# Fitting a helical minibinder to a DUF4767 surface

This site on the DUF4767 domain-containing protein of Levilactobacillus brevis mixes aromatic rings, small polar groups and charges of both signs. A binder has to cover the rings without burying their polar neighbours away from water and hydrogen-bond partners. All structures and outcomes here come from computation, not measurement.

Target sequence: MILHKKEWLLALFTVTTALGLADTTANAKTIWSFGNKMKTVRTAPKSIRGNWYGFGYSTDKHPLKLSVRKKGFVVPVKKHGKTVSKTLTYVKNWKTAYKGKLVPSVDLRKESHGWYYFSVNGNHWNISDNTFFTGMIQPVKYKHTTALAYYPITIEKKGKVLLLTKKKYNHPVYMSTKHLTIVNLYGGK

Starting 89-residue minibinder: MTKKERRAAPLFVKLYDLLEEYADADEEERAELRKAIGIMLKEDGFTPAQIARVKKKLRNGEYKPWLKYLRKNVDPEGIRKFLEELRKL

Modelled complex:
């Protein structure tokens, strides 16, 4: 039996409390998502397209650039100690994404409440931990400009999400979740 | 969130998505889905023996308890533990 619920619940509580993410009730609403019900997006909506700068996690040492384009992402990776760009096309059909040799790609899906899910495929598993692997993004207004609200799996800080911004900052930038519905990436029904 | 959890999340989402498709598929599509699941697991470092055991359970219906569990018990730690158990098959 793979279920030792007491141990699982205790471990989850400890990790969530240590990260300050246990109390998402400071937000208007938090819901759980079931990943298989998200709809694949073949072309990014204009609202999320752009060149964005930010931290994938609050504990990352440096900001990274994420370029969201019509037909794919451009992400930074490290090769031989140098940061270079890698182009990832959107997965159009899950059946073709896993036929034969798996190529660098990104699974972009429309979630709910304004969120889009993304997950990087291919050789990225052997690339630097500094790249964006997976997360939720949503266009928002921040100080009279457009930004992407972002969290990788769940919110790291109580009542806040990371921002990916048009201007590069050398520290994490946040916005309040007061007016957002937070969709936890993995959820049962 | 740990580096392991950051790396496990894409595998989980894709596996869960493929399992939900598998449950609704006919046998011809299920054969293609087993191939797709095998490639996905190989990319994440599963051995051929582990992949073969997963495919056997897919063919004989033993994926249904996995899907029932995942539909109800989805949190970052639960996902990681499920994937660890999958590697032990």
């Amino acid at each position: 039996m793979i279920l030792h619920k007491k141990e699982w619940l205790l471990a989850l509580f400890t990790v969530t409390t240590a990260l300050g993410l246990a109390d998402t009730t400071a937000n208007a609403k938090t819901i759980w998502s079931f990943g298989n019900k998200m709809k694949t997006v073949r072309t990014a909506p204009k609202s999320i397209r752009g060149n964005w700068y930010g931290f994938g996690y609050s504990t990352d040492k440096h900001p990274l650039k994420l370029s969201v384009r019509k037909k794919g992402f451009v992400v930074p990776v490290k090769k031989h100690g140098k940061t270079v760009s890698k182009t990832l096309t959107y997965v159009k059909n899950w059946k073709t994404a896993y036929k034969g040799k798996l190529v660098p790609s990104v699974d972009l899906r429309k979630e709910s409440h304004g969120w889009y899910y993304f997950s990087v495929n291919g050789n990225h598993w052997n690339i630097s931990d500094n790249t964006f692997f997976t997360g939720m993004i949503q266009p928002v207004k921040y100080k009279h400009t457009t930004a992407l609200a972002y969290y990788p799996i769940t919110i790291e800080k109580k009542g806040k999400v990371l921002l990916l911004t048009k201007k590069k900052y050398n520290h994490p930038v946040y916005m309040s979740t007061k007016h957002l519905t937070i969709v936890n990436l993995y959820g049962g029904k | 969130m740990t580096k392991k959890e950051r790396r496990a999340a894409p595998l989980f989402v894709k596996l869960y998505d493929l399992l939900e498709e598998y449950a609704d598929a006919d046998e011809e599509e299920r054969a293609e889905l087993r191939k797709a699941i095998g490639i996905m697991l190989k990319e994440d470092g599963f051995t051929p023996a582990q992949i073969a055991r997963v495919k056997k359970k897919l063919r004989n219906g033993e994926y249904k308890p996995w899907l029932k569990y995942l539909r109800k018990n989805v949190d970052p730690e639960g996902i990681r533990k499920f994937l660890e158990e999958l590697r032990k098959l």

At the start, binder helix 1 runs across the target's strands and loops, while helix 2 lies against target W94 and Y98. Each mutant is built on and compared with the parent, meaning the best design so far. Residues belong to the binder unless marked as the target's.

## The contact helices and their surroundings

The L33->R/A36->G mutation compromises predicted affinity for the target. In the parent, these helix 2 residues rest on target W94 and Y98, respectively; the mutant has no reliable placement. Adding charge beside one ring and removing a methyl group beside the other may both spoil the packing.

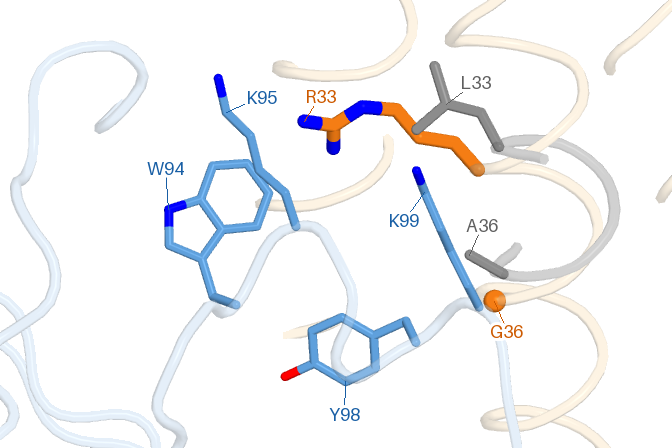
L33->R/A36->G near target W94 and Y98, with old side chains gray, new ones orange and target residues blue. The close-ups each come from a single predicted structure, whose polar contacts are dashed; the discussion ignores those that don't recur across predictions.

Against the parent, E77->S ties on predicted affinity and is not kept. The binder shifts, but neither side chain at this helix 5 position holds a contact with the target, which probably explains the tolerance.

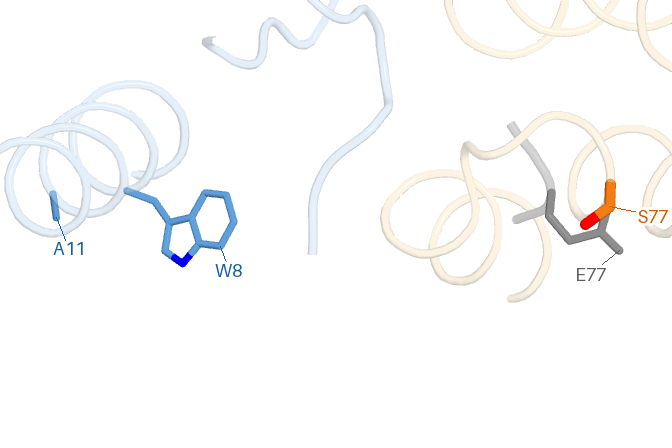
E77->S with target W8 and A11.

With A9->Y/K14->V on helix 1, modelled affinity decreases. Parent A9 lies against target I153, while K14 forms a salt bridge with target D107 and hydrogen bonds with target S119 and N121. The mutant's binding geometry is uncertain. Valine cannot supply those polar bonds and tyrosine may crowd its neighbours, so either swap could be responsible.

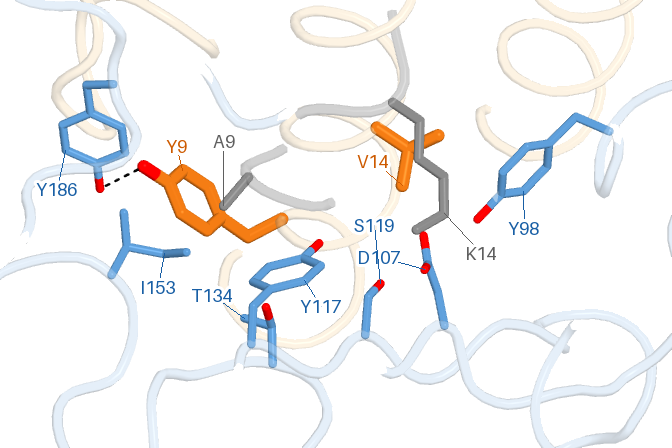
A9->Y/K14->V with target D107, S119 and I153.

The P10->V swap boosts predicted affinity. Proline in helix 1 only grazes target F133 and T134, whereas valine settles against the F133 ring. Valine also restores a backbone NH, which may steady the helix. As the binder moves, L18 reaches target Y98, E32 reaches target W94, and I39 trades target K99 for K101. This mutant becomes the parent.

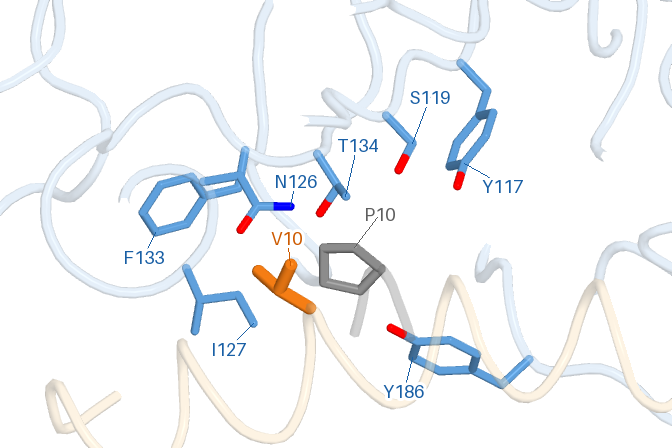
P10->V with target F133 and T134.

Against this parent, R6->L/R7->L/L18->Y/F82->V loses heavily on predicted affinity. On helix 1, parent R6 lies along target Y57, hydrogen-bonds to target T59 and pairs with target D60. R7 touches target I127 and L18 meets target W94 and Y98, while F82 on helix 5 has no lasting contact. No dependable bound arrangement emerges for the mutant. Losing the R6 network is a plausible cause, though no swap is isolated.

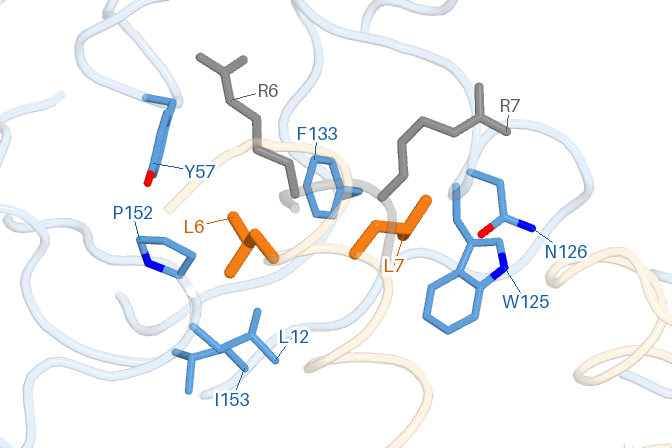
R6->L/R7->L with target Y57, W125 and F133.

For I39->G/V74->A/I79->L/K81->Y, computed affinity falls. I39 on helix 2 covers target Y98, G100 and K101, whereas glycine merely brushes the tyrosine. In its loop, A74 keeps target Y186 and adds target F34. On helix 5, position 79 loses target Y186 and position 81 stays out of steady contact. Reduced nonpolar packing may outweigh the gains.

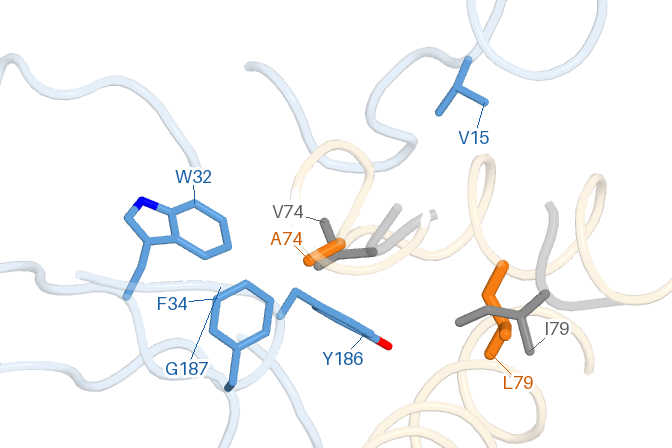
V74->A/I79->L with target F34 and Y186.

## The polar strand and neighbouring loops

The K14->N swap leaves predicted affinity about level. The parent's lysine hydrogen-bonds to target S119, N121 and the V120 backbone. Asparagine keeps the first and last of these, suggesting that positive charge is dispensable here. In the shifted complex, D17 gains a hydrogen bond to target Y186 and R6 loses one to target T59. The parent retains lysine.

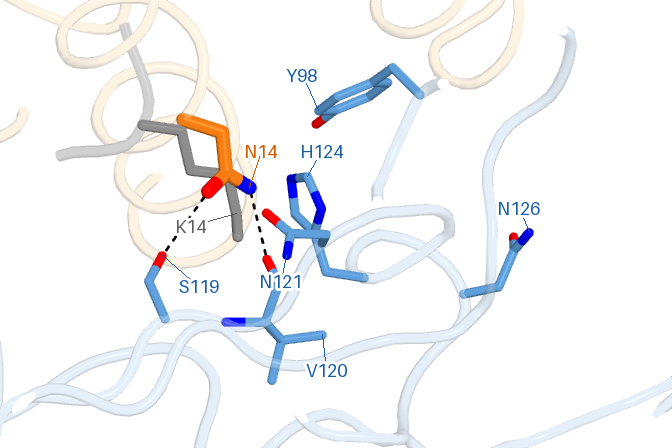
K14->N with target S119, V120 and N121.

Against the parent, M40->L wins on modelled affinity and is carried forward. Methionine on helix 2 skims target Y98; leucine skims target Y98 and L102 as the binder repositions. Such light contacts do not explain the gain, though leucine's less flexible side chain may help.

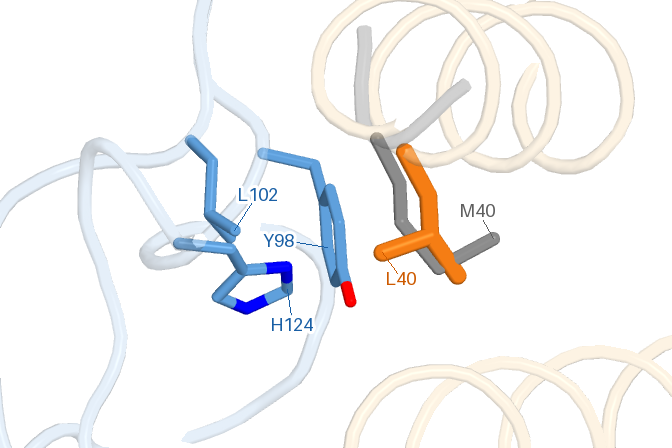
M40->L with target Y98, L102 and H124.

With K14->Q, expected affinity drops below the parent's. Glutamine keeps the bond to target N121 but loses those to target S119 and V120, and R71 slips off target F34. Since asparagine carries the same amide and is tolerated, the likely issue is where the extra methylene places the hydrogen-bond donor.

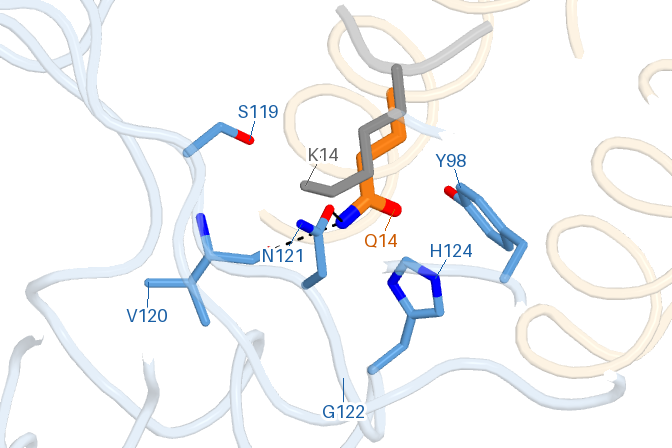
K14->Q with target S119, V120 and N121.

The R6->K/E43->F/R71->H/F82->D mutation severely compromises predicted affinity. K6 keeps target Y57 and D60 but loses the hydrogen bond to target T59. Position 43 on helix 2 exchanges a backbone hydrogen bond to target W125 for packing against target L102 and H124. On helix 4, position 71 gives up target F34 and a backbone bond with target G188. F82 only grazes target W8 and aspartate holds no contact, so any harm there may arise within the binder's fold. The blame cannot be divided among the swaps.

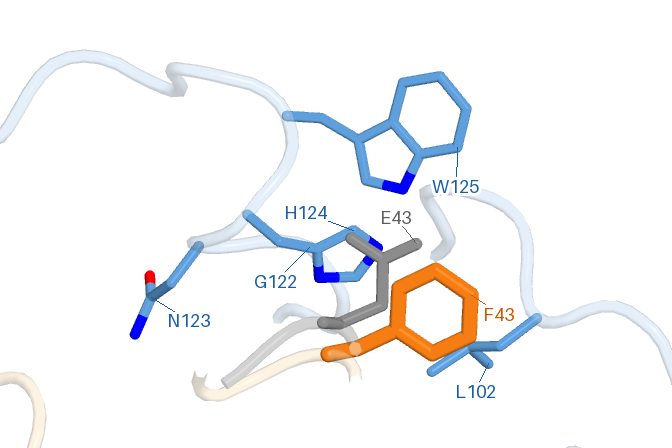
E43->F with target L102, H124 and W125.

## The aromatic patches facing helices 1 and 2

The E21->Q/D24->Q mutant beats the parent on predicted affinity and replaces it. On helix 1, position 21 goes from resting against target W94 to hydrogen-bonding with it, and position 24, previously unengaged, meets target W32. The binder shifts, and K3 gains a salt bridge with target D129. Neutral amides generally shed water more easily than carboxylates, which may suit these tryptophans, although the credit belongs to the pair.

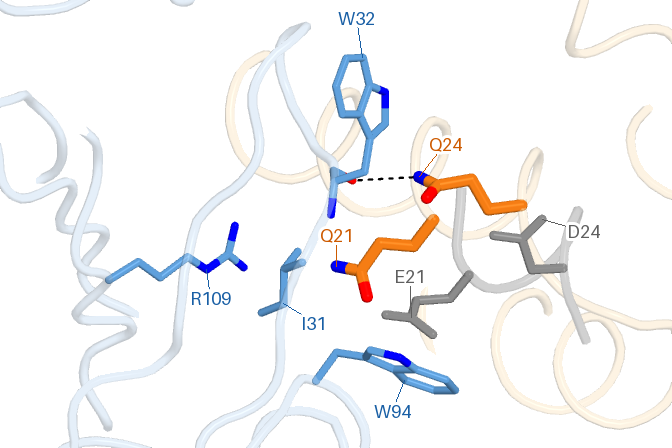
E21->Q/D24->Q with target I31, W32 and W94.

With A9->I/Y16->H/L33->F/R71->E, computed affinity increases, and all four swaps pass into the parent. H16 on helix 1 keeps tyrosine's packing against target F34 and Y186 and adds a hydrogen bond to the latter. F33 meets target W94 as leucine does, but offers a broader, aromatic face. Positions 9 and 71 make only glancing contact. Meanwhile, L18 and Q21 let go of target W94, and Q21 picks up target I31. The new bond and the ring pairing are plausible contributors, neither tested alone.

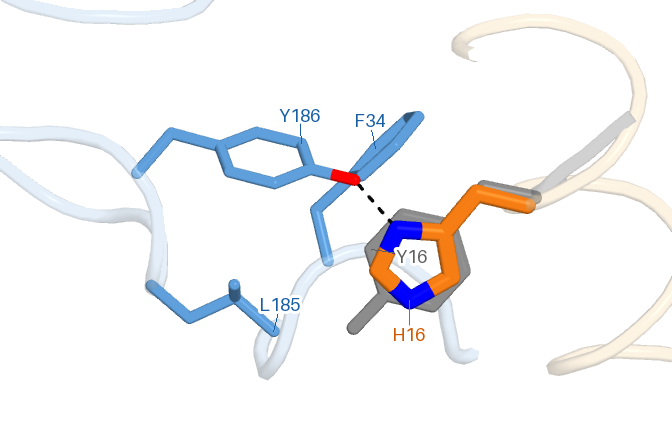
Y16->H with target F34, L185 and Y186.

The A36->I swap weakens predicted binding. Both side chains sit against target W94 and Y98, but with isoleucine, L18 loses target Y98 and R6 loses target Y57, although E20 gains target F34. The bulkier, branched residue may disturb packing that alanine allows.

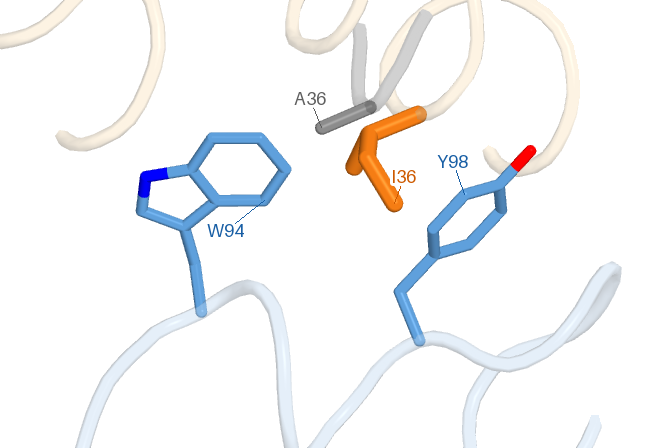
A36->I with target W94 and Y98.

Against the parent, R6->H/R7->F/F33->Q/I39->L loses by a wide margin on modelled affinity. H6 stays on target Y57 and hydrogen-bonds to it, but lacks the salt bridge to target D60. F7 meets target F133 in place of arginine's salt bridge to target D129. Q33 still touches target W94, while L39 keeps only K101 of the target's Y98, G100, K101 and L102. H16 also loses its bond to target Y186. Lost charge pairs and thinner packing probably add up.

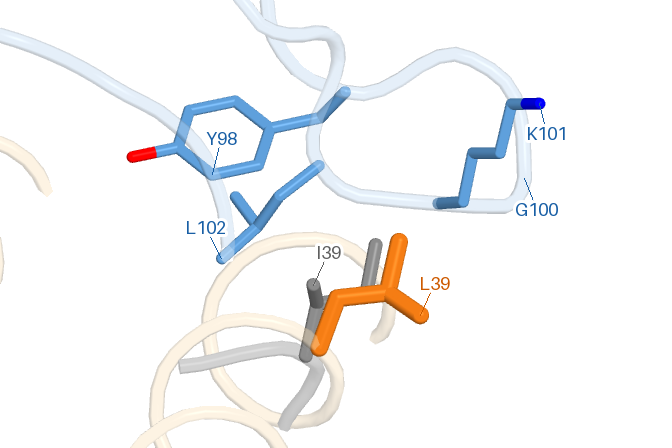
I39->L with target Y98, G100, K101 and L102.

For V13->F/H16->L on helix 1, predicted affinity decreases. F13 touches target F34 and I153 just as valine does, and L16 keeps target F34 and Y186 but cannot make histidine's hydrogen bond. The binder moves, with F12 leaving target Y186 and E20 bonding to it. Extra bulk at 13, the missing bond at 16, or both may be responsible.

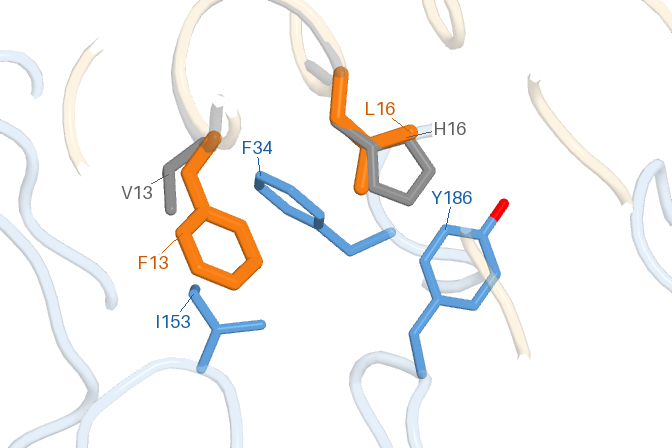
V13->F/H16->L with target F34, I153 and Y186, the old binder overlaid on the new pose.

## The interface as a whole

The best design carries A9->I/P10->V/Y16->H/E21->Q/D24->Q/L33->F/M40->L/R71->E. It is predicted to bind far better than the start, with a confidently modelled interface.

Final sequence: MTKKERRAIVLFVKLHDLLEQYAQADEEERAEFRKAIGILLKEDGFTPAQIARVKKKLRNGEYKPWLKYLEKNVDPEGIRKFLEELRKL

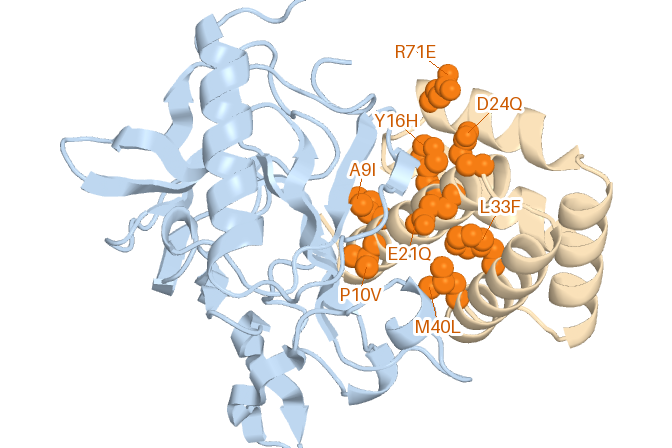
The final complex, with the target pale blue, the binder pale orange and side chains that differ from the start as orange spheres.

Along helix 1, the predictions favor positive residues at 3, 6 and 7 facing target D60 and D129, followed by compact nonpolar ones: V10 against target F133, and V13 against target F34 and I153. Position 14 appears to need a donor that reaches target S119 and the V120 backbone, as lysine and asparagine do. Further along, the favored design has H16 bonding to target Y186, D17 (never varied) pairing with target R109, and neutral amides at 21 and 24 beside target I31 and W32.

On helix 2, the predictions favor nonpolar side chains of fitting size: phenylalanine at 33 and a small alanine at 36 against target W94, isoleucine at 39 across the target's Y98 loop, and leucine at 40.

They argue directly against glutamine at 14 and isoleucine at 36. Less certainly, because the evidence comes from combined swaps, they also disfavor replacing R6 or I39, enlarging V13, and putting a polar residue at 33.